# Designing an Antibody Fv against a DNA Packaging Protein

The target is a DNA packaging protein: MNDVTKVSDITVEKLADYLRLSDLTVEDETLLHTLLNVSKTFITKYTGRENLDDFPDFVIVVYLLCQDMYDNRTLYVDKGDFNQTVQTILGMHSINLL

The starting antibody Fv, with its heavy chain as HC and its light chain as LC, each numbered sequentially: VH: EVQLLESGGGLVQPGGSLRLSCAASGFLVEFFDMSWVRQAPGKGLELVSDIRSKEKGSATYYSDSVKDRFTISRDDSKNTLYLQMNSLRAEDTAVYYCTVRSISNRTYWGQGTLVTVSS VL: DIQLTQSPSSLSASVGDRVTITCRASQSISDSSGSSLHWYQQKPGKAPKLLIYRTSRLQSGVPSRFSGSGSGTDFTLTISSLQPEDFATYYCQHIEGSIWTFGGGTKVEIK

Backbone model:
């Protein structure tokens, strides 16, 4: 069922499965596409990394960011109160950090 | 709410051209597979053309009856689907529906636009 | 390509009757890929309206008297108690990638 090994493997269908959603409307799918795009853009900006597929750890970051935005009904990522796993992975792979 | 609004239909002579437009709202056209489906008067439904989502490379498909005469395209910035119809024939007379479909293949339809090809 | 054969091509029934419409696919249809069979209602001068998707799932706003069932090659649409507003033509549909197949339609007329 889940054969996601890199960020580009994450489809709306796989994100919907992660969020336990079924029977999606096109409106639901547009939301999930938007969440995926916002999450990827955030990781790129935060880390300075352009090729997210080089970092398999970013897969769970995308899922966690999408879940947080979905659960809170927001379309932006708040830097202030990130999940500890997200903060650790983003910190590990940021260009400006050792 | 999903809305699909077709325009550009009308009366045209054989050999003529028309461009159909489908203005979409409630979703972003780049994320979805979209199609034109037609129905000749008193007849069933026939796929005319399909364009896949941007992540699927915007690949296009044409039924044999319209291949090389019709061109499907999408303008993501205007959130609009198009059908360019050239070399029109009497058998192209139909109501043309714009459609979009979900991942489960739920299809949403516009109200249709009538194309009449007659001398 | 999958061919869809609907039967009957037309029928007449009275208000309150149970109506069953059949769609037969030329080869087996899988639900797991999202390419399962769908049912539409079309009234004269109107666009087709989705009734049932993925064989048996009722679209929002569709009355519960409509139901779908089937697997493999044999699929049915059932109207449990026909109402005057159910006078229409019904189509089955299969989508696989860019390939669309429609059944020939079943016209339901009220006696």
């Amino acid at each position: 069922m889940n054969d996601v090994t890199k960020v580009s493997d994450i489809t709306v269908e796989k994100l919907a499965d992660y969020l336990r959603l079924s029977d999606l409307t096109v409106e639901d799918e547009t939301l999930l596409h938007t969440l995926l795009n916002v999450s990827k853009t955030f990781i790129t900006k935060y880390t300075g990394r352009e090729n997210l597929d080089d970092f398999p750890d970013f897969v769970i970051v995308v899922y966690l960011l999408c879940q947080d935005m979905y659960d809170n009904r927001t379309l932006y990522v708040d830097k202030g109160d990130f999940n500890q796993t997200v903060q650790t992975i983003l910190g590990m792979h940021s260009i400006n950090l050792l | 709410e999903v809305q699909l609004l077709e325009s550009g239909g009308g009366l045209v002579q054989p050999g003529g051209s028309l461009r159909l437009s489908c203005a979409a709202s409630g979703f972003l056209v780049e994320f979805f597979d979209m199609s034109w489906v037609r129905q000749a008067p008193g007849k069933g439904l026939e796929l005319v053309s399909d364009i896949r989502s941007k992540e699927k490379g915007s690949a296009t498909y044409y039924s044999d009856s319209v291949k090389d005469r019709f061109t499907i395209s999408r303008d993501d910035s205007k959130n609009t689907l198009y059908l360019q119809m050239n070399s029109l024939r009497a058998e192209d007379t139909a109501v043309y529906y714009c459609t979009v479909r979900s991942i489960s293949n739920r299809t949403y339809w516009g109200q249709g636009t009538l194309v009449t090809v007659s001398s | 390509d999958i061919q869809l054969t609907q039967s009957p091509s037309s029928l007449s029934a009275s208000v309150g009757d149970r109506v069953t419409i059949t769609c037969r696919a030329s080869q087996s249809i899988s639900d797991s890929s999202g390419s399962s069979l769908h049912w539409y209602q079309q009234k004269p001068g109107k666009a087709p309206k989705l009734l049932i998707y993925r064989t048996s799932r009722l679209q929002s706003g569709v009355p519960s008297r409509f139901s779908g069932s089937g697997s493999g090659t044999d699929f049915t649409l059932t109207i449990s108690s026909l109402q005057p507003e159910d006078f229409a033509t019904y189509y089955c549909q299969h989508i696989e990638g860019s390939i669309w197949t429609f059944g020939g339609g079943t016209k339901v007329e009220i006696k």

Every structure and every effect on binding described here was computed, not measured in an experiment.

## HC F31T

Our first candidate changed one residue in CDR-H1. Relative to the baseline, HC F31T was predicted to bind better. HC Phe31 had rested against target Thr30 and His33, while HC Thr31 touched only His33. Elsewhere, HC Glu55 gained contact with target Thr11, and HC Ser102 with Thr25 and Val26. HC Glu1 lost a backbone hydrogen bond to target Glu27. One plausible reason is polarity: a hydroxyl group may suit Thr30 and His33 better than a purely hydrocarbon ring. The substitution was carried forward.

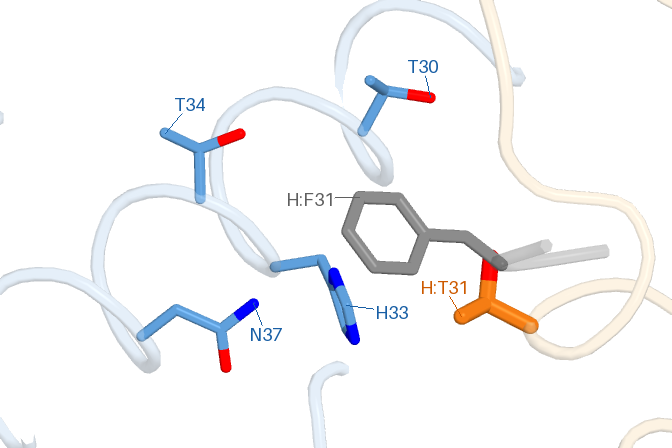
Close-up of HC F31T with the old side chain in gray, the new one in orange, and target Thr30, His33, Thr34 and Asn37 in blue. These views use one predicted model apiece and draw its polar contacts as dashes; the text goes by what most predictions agree on, which may be fewer bonds.

## HC F27R with HC T31N

Next came two CDR-H1 substitutions together. Binder with HC F27R and HC T31N: a far weaker predicted hit than the baseline. HC Phe27 had sat against target Val26, whereas HC Arg27 made a hydrogen bond to Thr30 instead. HC Asn31 kept the contact with His33. HC Val100 also lost its contact with Val26. Trading a hydrophobic side chain for a charged one beside Val26 may have been costly, though the pair was never separated. The baseline stayed as it was.

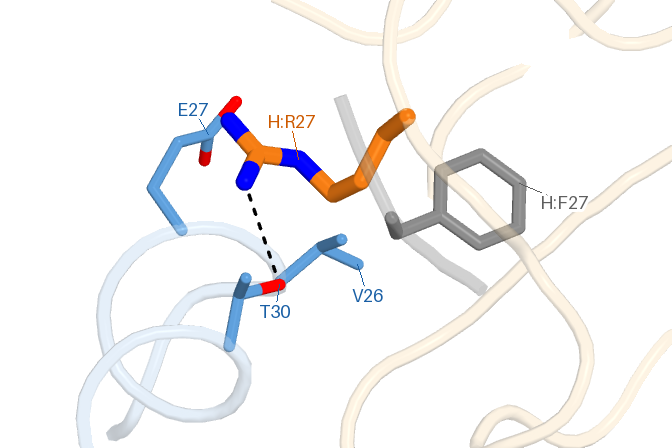
Close-up of HC F27R with target Val26, Glu27 and Thr30.

## HC R101V with LC Y53N

This candidate paired a CDR-H3 substitution with one in the light-chain framework. The predicted effect of HC R101V and LC Y53N on binding was unfavorable. At HC position 101, Arg and Val alike made only marginal contact with target Val26. LC Tyr53 had lain against target Asp23, and LC Asn53 held no lasting contact. LC Arg54 and LC Arg57 both lost salt bridges to Asp23, while HC Arg106 gained one. The net loss of charge pairing at Asp23 may have contributed. Neither substitution was kept.

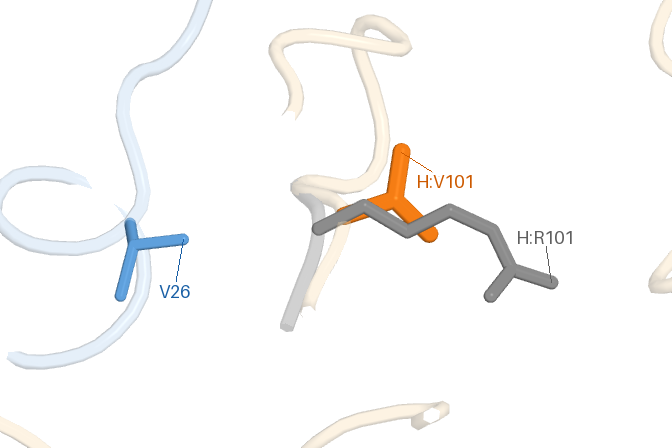
Close-up of HC R101V with target Val26.

## HC S102D with LC Y53M

Here CDR-H3 changed again, alongside the same light-chain framework position. The variant with HC S102D and LC Y53M was predicted to bind the target far worse. In the baseline, HC Ser102 made a hydrogen bond to the backbone of target Leu24 and touched Thr25 and Val26; LC Tyr53 touched Asp23. The model could not place the new complex reliably, so there were no new contacts to compare. A negative charge at HC 102, with target Glu29 nearby, is one possible problem. The baseline was retained.

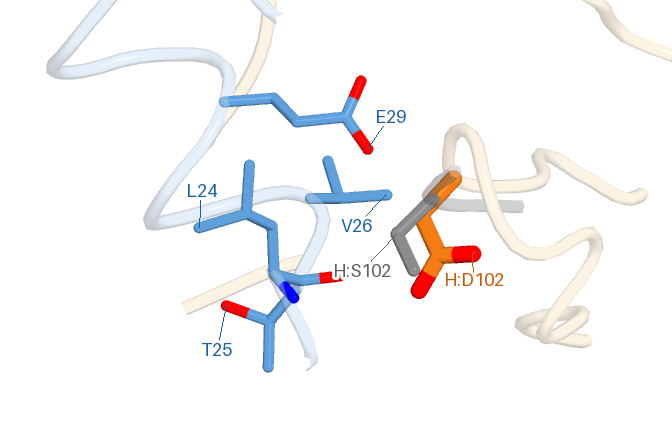
Close-up of HC S102D with target Leu24, Thr25, Val26 and Glu29.

## HC S102T with LC R57Y

The same CDR-H3 serine was then paired with a CDR-L2 arginine. HC S102T and LC R57Y against the target: no real effect predicted. HC Thr102 gave up the hydrogen bond to the Leu24 backbone but kept Thr25 and Val26, and added contact with target Glu29. LC Tyr57 still lay against Asp23 but lost the salt bridge that LC Arg57 had formed. HC Ile103 gained contact with Val12, while HC Ser104 lost its contacts with Asp23 and Leu24. Gains and losses may simply have offset each other. Neither substitution was adopted.

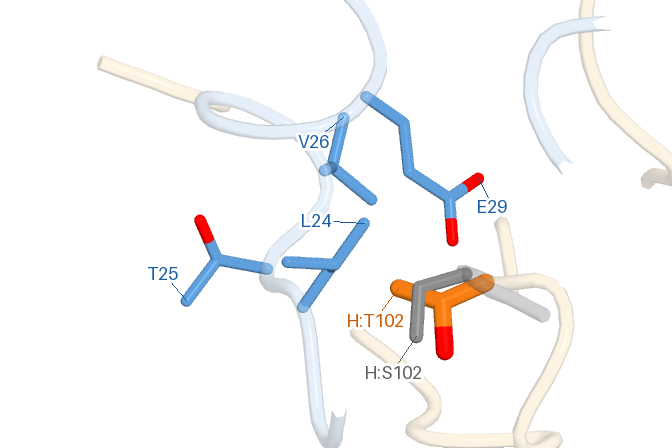
Close-up of HC S102T with target Leu24, Thr25, Val26 and Glu29.

## HC S102L with LC R54N

Now HC 102 took a larger hydrophobic residue, with a second substitution in CDR-L2. Relative to the baseline, HC S102L and LC R54N were predicted to make the interaction with the target much weaker. HC Ser102 had its Leu24 backbone hydrogen bond, and LC Arg54 a salt bridge to target Asp23. No dependable placement emerged for the variant, so its contacts remained unknown. Asn carries no charge to pair with Asp23, which may have mattered, but the effects of the two substitutions could not be separated. The baseline did not change.

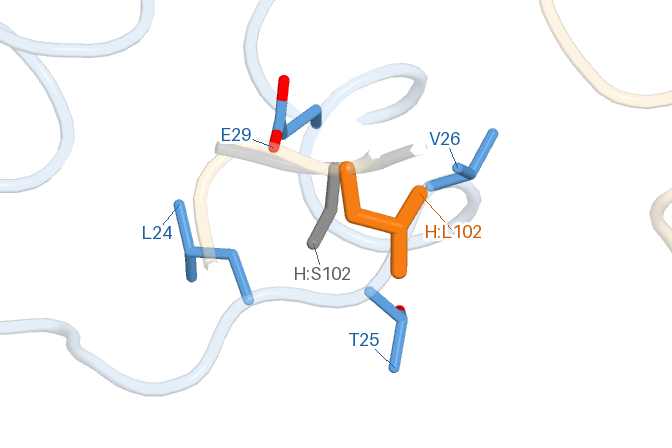
Close-up of HC S102L, laid onto the earlier design's pose, with target Leu24, Thr25, Val26 and Glu29.

## HC L28Y with HC V100A

This candidate touched CDR-H1 and CDR-H3 at once. Relative to the baseline, HC L28Y with HC V100A was predicted to bind far worse. HC Leu28 had only grazed target His33, while HC Val100 had rested against Val26. The modelled complex was too uncertain to supply new contacts. Ala offers less hydrophobic surface than Val, yet the candidate with HC S102T and LC R57Y had lost the Val100 contact without a predicted penalty. The contacts therefore left this result unexplained, and the baseline held.

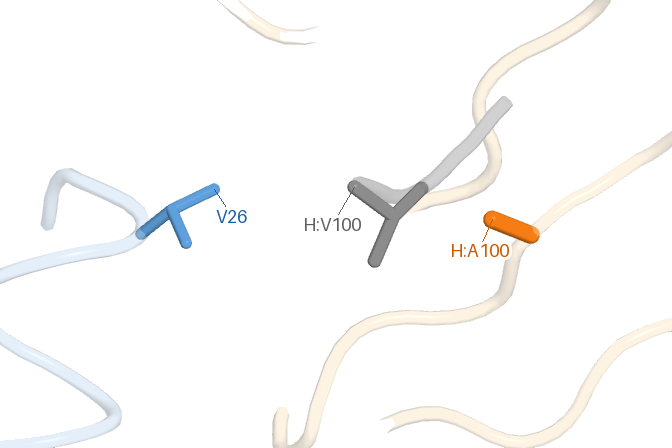
Close-up of HC V100A with target Val26.

## HC T31Y with HC R106A

We returned to HC 31 in CDR-H1, this time together with an arginine in CDR-H3. Binder with HC T31Y and HC R106A: a weaker predicted hit than the baseline. HC Tyr31 touched target Thr30 and His33 and made a hydrogen bond to Asn37, more than HC Thr31 had managed. HC Arg106, however, had made a hydrogen bond to the Asp23 backbone and touched Thr25; HC Ala106 did neither. Losing that polar, positively charged side chain may have outweighed the gains at 31. Neither substitution moved forward.

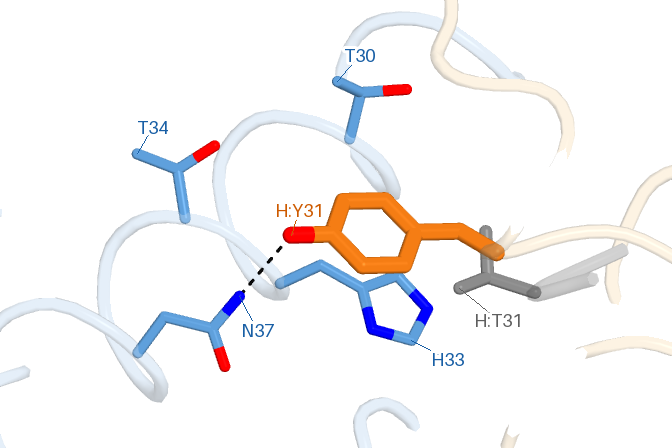
Close-up of HC T31Y with target Thr30, His33, Thr34 and Asn37.

## HC F32V

Here a single CDR-H1 residue changed. The predicted effect of HC F32V on binding was essentially null. Phe and Val both rested against target Val26 and Glu29. HC Glu55 gained a hydrogen bond to the Val12 backbone, while HC Tyr108 lost its hydrogen bonds to the Val26 backbone and to Glu27. The shared hydrophobic character of Phe and Val may explain why so little changed. The baseline kept Phe32.

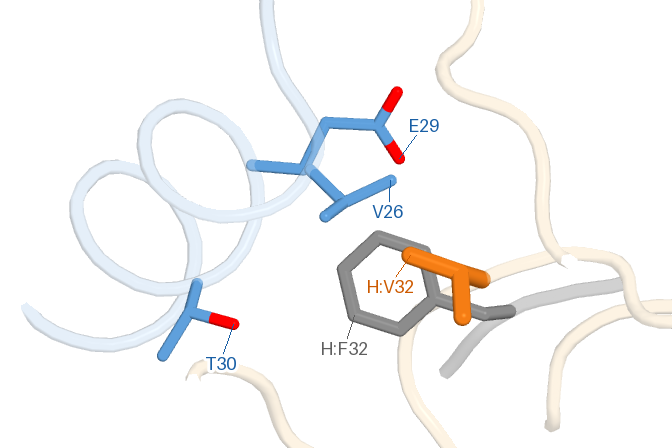
Close-up of HC F32V with target Val26, Glu29 and Thr30.

## HC V100W with LC R57K

This pair joined CDR-H3 to CDR-L2. The variant with HC V100W and LC R57K was predicted to bind the target far worse. HC Val100 had touched target Val26, and LC Arg57 had both touched Asp23 and formed a salt bridge with it. The model settled on no reliable arrangement for the new side chains. Lys keeps the positive charge, so the much greater bulk of Trp is perhaps the likelier problem, but that remained untested. Both substitutions were dropped.

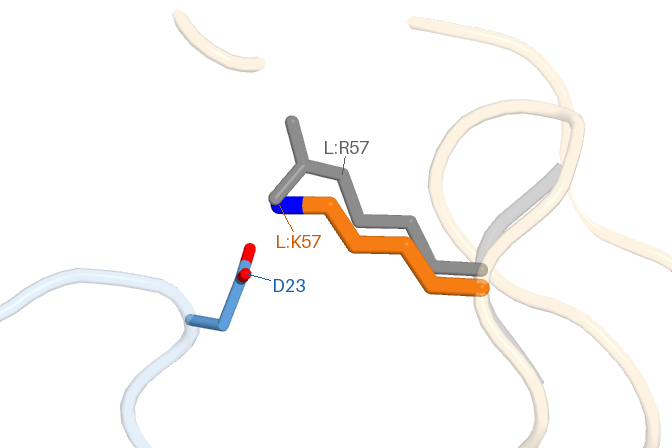
Close-up of LC R57K, laid onto the earlier design's pose, with target Asp23.

## HC S102T with HC R106G

Two CDR-H3 positions changed together here. HC S102T and HC R106G against the target: strongly unfavorable, by prediction. The baseline had hydrogen bonds from HC Ser102 to the Leu24 backbone and from HC Arg106 to the Asp23 backbone. The new complex could not be modelled with confidence. S102T had looked neutral beside LC R57Y, and Gly has no side chain to replace what Arg offered, so suspicion falls on R106G without being proved. The baseline remained.

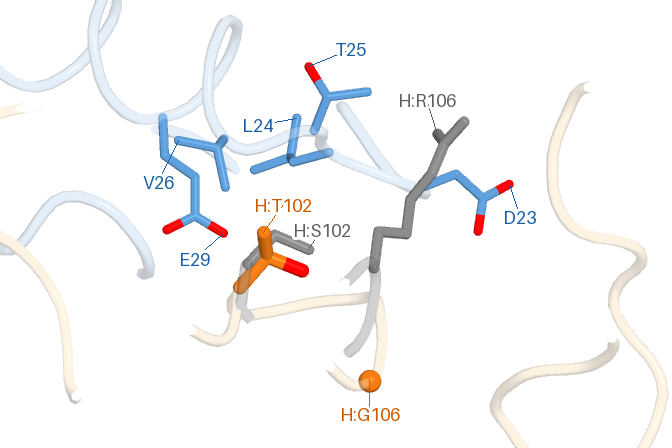
Close-up of HC S102T and HC R106G with target Asp23, Leu24, Thr25, Val26 and Glu29.

## HC T31Y with HC S102T

Two substitutions seen before, one in CDR-H1 and one in CDR-H3, now appeared together. Relative to the baseline, HC T31Y and HC S102T were predicted to make the interaction with the target stronger. HC Tyr31 touched His33, made a backbone hydrogen bond to it, and made another hydrogen bond to Asn37. HC Thr102 lost the Leu24 backbone hydrogen bond but touched Thr25, Val26 and Glu29. Tyr combines an aromatic ring with a polar hydroxyl, which may suit this patch. Both substitutions were carried forward.

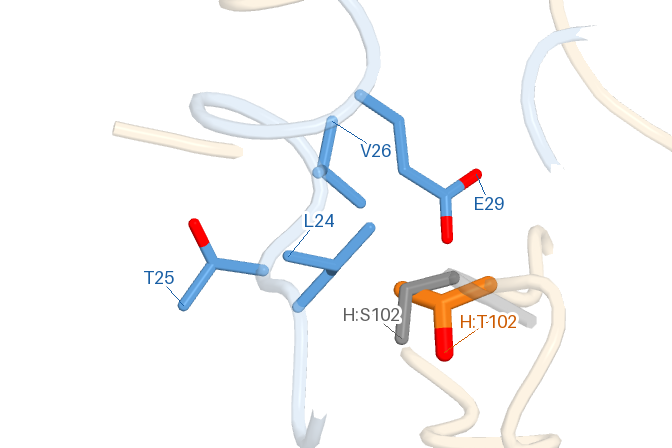
Close-up of HC S102T with target Leu24, Thr25, Val26 and Glu29.

## HC E55D with HC S104D

This candidate placed Asp in CDR-H2 and CDR-H3. Relative to the baseline, HC E55D with HC S104D was predicted to bind about the same. HC Asp55 kept the contact with target Thr11 and the hydrogen bond to the Val12 backbone, and added contact with His33. HC Ser104 had barely reached Asp23; HC Asp104 made a hydrogen bond to its backbone but brought two negative charges close together. That mixed trade may account for the small change. Neither substitution was kept.

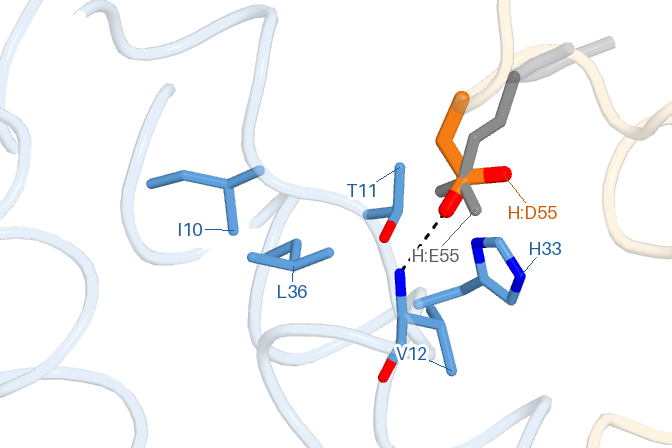
Close-up of HC E55D with target Ile10, Thr11, Val12, His33 and Leu36.

## HC T102Q with HC R106H

Two CDR-H3 positions were then changed at once. Binder with HC T102Q and HC R106H: a far weaker predicted hit than the baseline. HC Gln102 made a hydrogen bond to the Leu24 backbone and touched Val26, but lost Thr25 and Glu29. HC His106 held no lasting contact, whereas HC Arg106 had made a hydrogen bond to the Asp23 backbone. LC Arg57 also lost its salt bridge with Asp23. His is shorter and less reliably charged than Arg, a plausible handicap here. The baseline was unchanged.

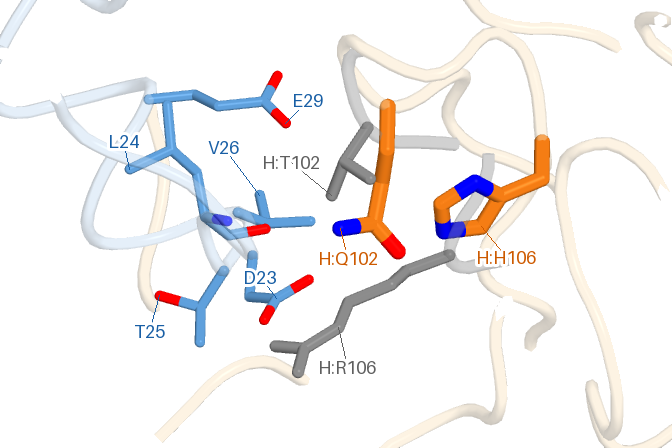
Close-up of HC T102Q and HC R106H with target Asp23, Leu24, Thr25, Val26 and Glu29.

## HC S104D with LC Q59F

HC S104D came back, now with a substitution at LC position 59 in CDR-L2. The predicted effect of HC S104D and LC Q59F on binding was favorable. HC Asp104 made hydrogen bonds to the backbones of target Asp23 and Leu24, despite the like charge of Asp23 close by. HC Arg106 gained a salt bridge with Asp23, a hydrogen bond to the Leu24 backbone and contact with Thr25. Neither Gln nor Phe at LC 59 held a lasting contact. The new pairing of opposite charges may have helped, but the pair left credit unassigned. Both substitutions were carried forward.

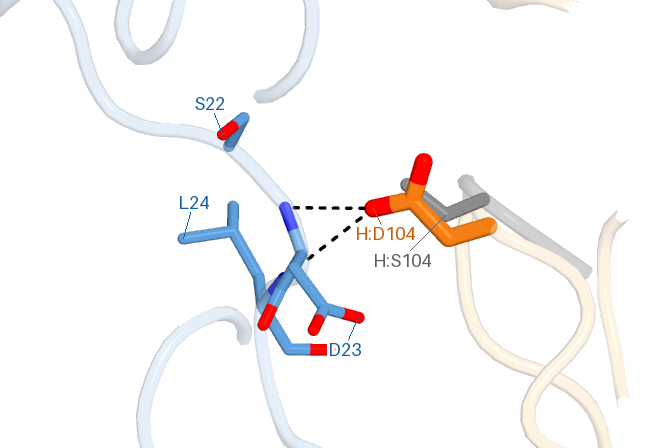
Close-up of HC S104D with target Ser22, Asp23 and Leu24.

## The overall best

That candidate was the overall best, predicted to bind far better than the start. It carried HC F31Y, S102T and S104D, plus LC Q59F: VH: EVQLLESGGGLVQPGGSLRLSCAASGFLVEYFDMSWVRQAPGKGLELVSDIRSKEKGSATYYSDSVKDRFTISRDDSKNTLYLQMNSLRAEDTAVYYCTVRTIDNRTYWGQGTLVTVSS VL: DIQLTQSPSSLSASVGDRVTITCRASQSISDSSGSSLHWYQQKPGKAPKLLIYRTSRLFSGVPSRFSGSGSGTDFTLTISSLQPEDFATYYCQHIEGSIWTFGGGTKVEIK

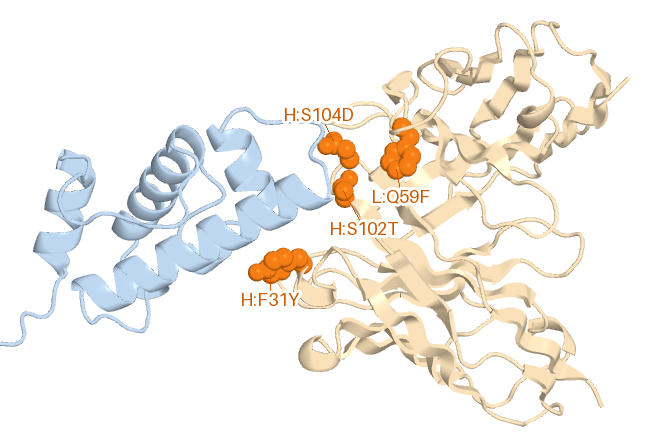
The whole final complex, with the target in pale blue, the binder in pale orange, and side chains that differ from the start as orange spheres.

## What this target wants from a binder

The predictions favored a polar side chain at HC 31, facing target Thr30, His33 and Asn37. Thr beat Phe on its own; Tyr then improved the design alongside S102T. At HC 32, beside Val26 and Glu29, a hydrophobic residue served, whether Phe or Val.

At HC 102, the small hydroxyl residues Ser and Thr were accepted. Asp, Leu and Gln are best avoided, although each was tested with a partner. HC 106 favored Arg, close to target Asp23 and Leu24: Ala, Gly and His all accompanied predicted losses, again in pairs. HC Asp104 could add backbone hydrogen bonds nearby, but its benefit appeared only alongside LC Q59F, not alongside HC E55D.

An acid at HC 55, Glu or Asp, suited Thr11 and the Val12 backbone. HC Ile103, never varied, supplied hydrophobic contact with Val12, Glu13 and Glu29. On the light chain, Tyr53 and Arg57 both met Asp23, and the predictions favored keeping them, though Tyr at 57 was tolerated in one pair. Caution also applies to charge at HC 27 and to Ala or Trp at HC 100, where every test was a losing pair and the cause stayed open.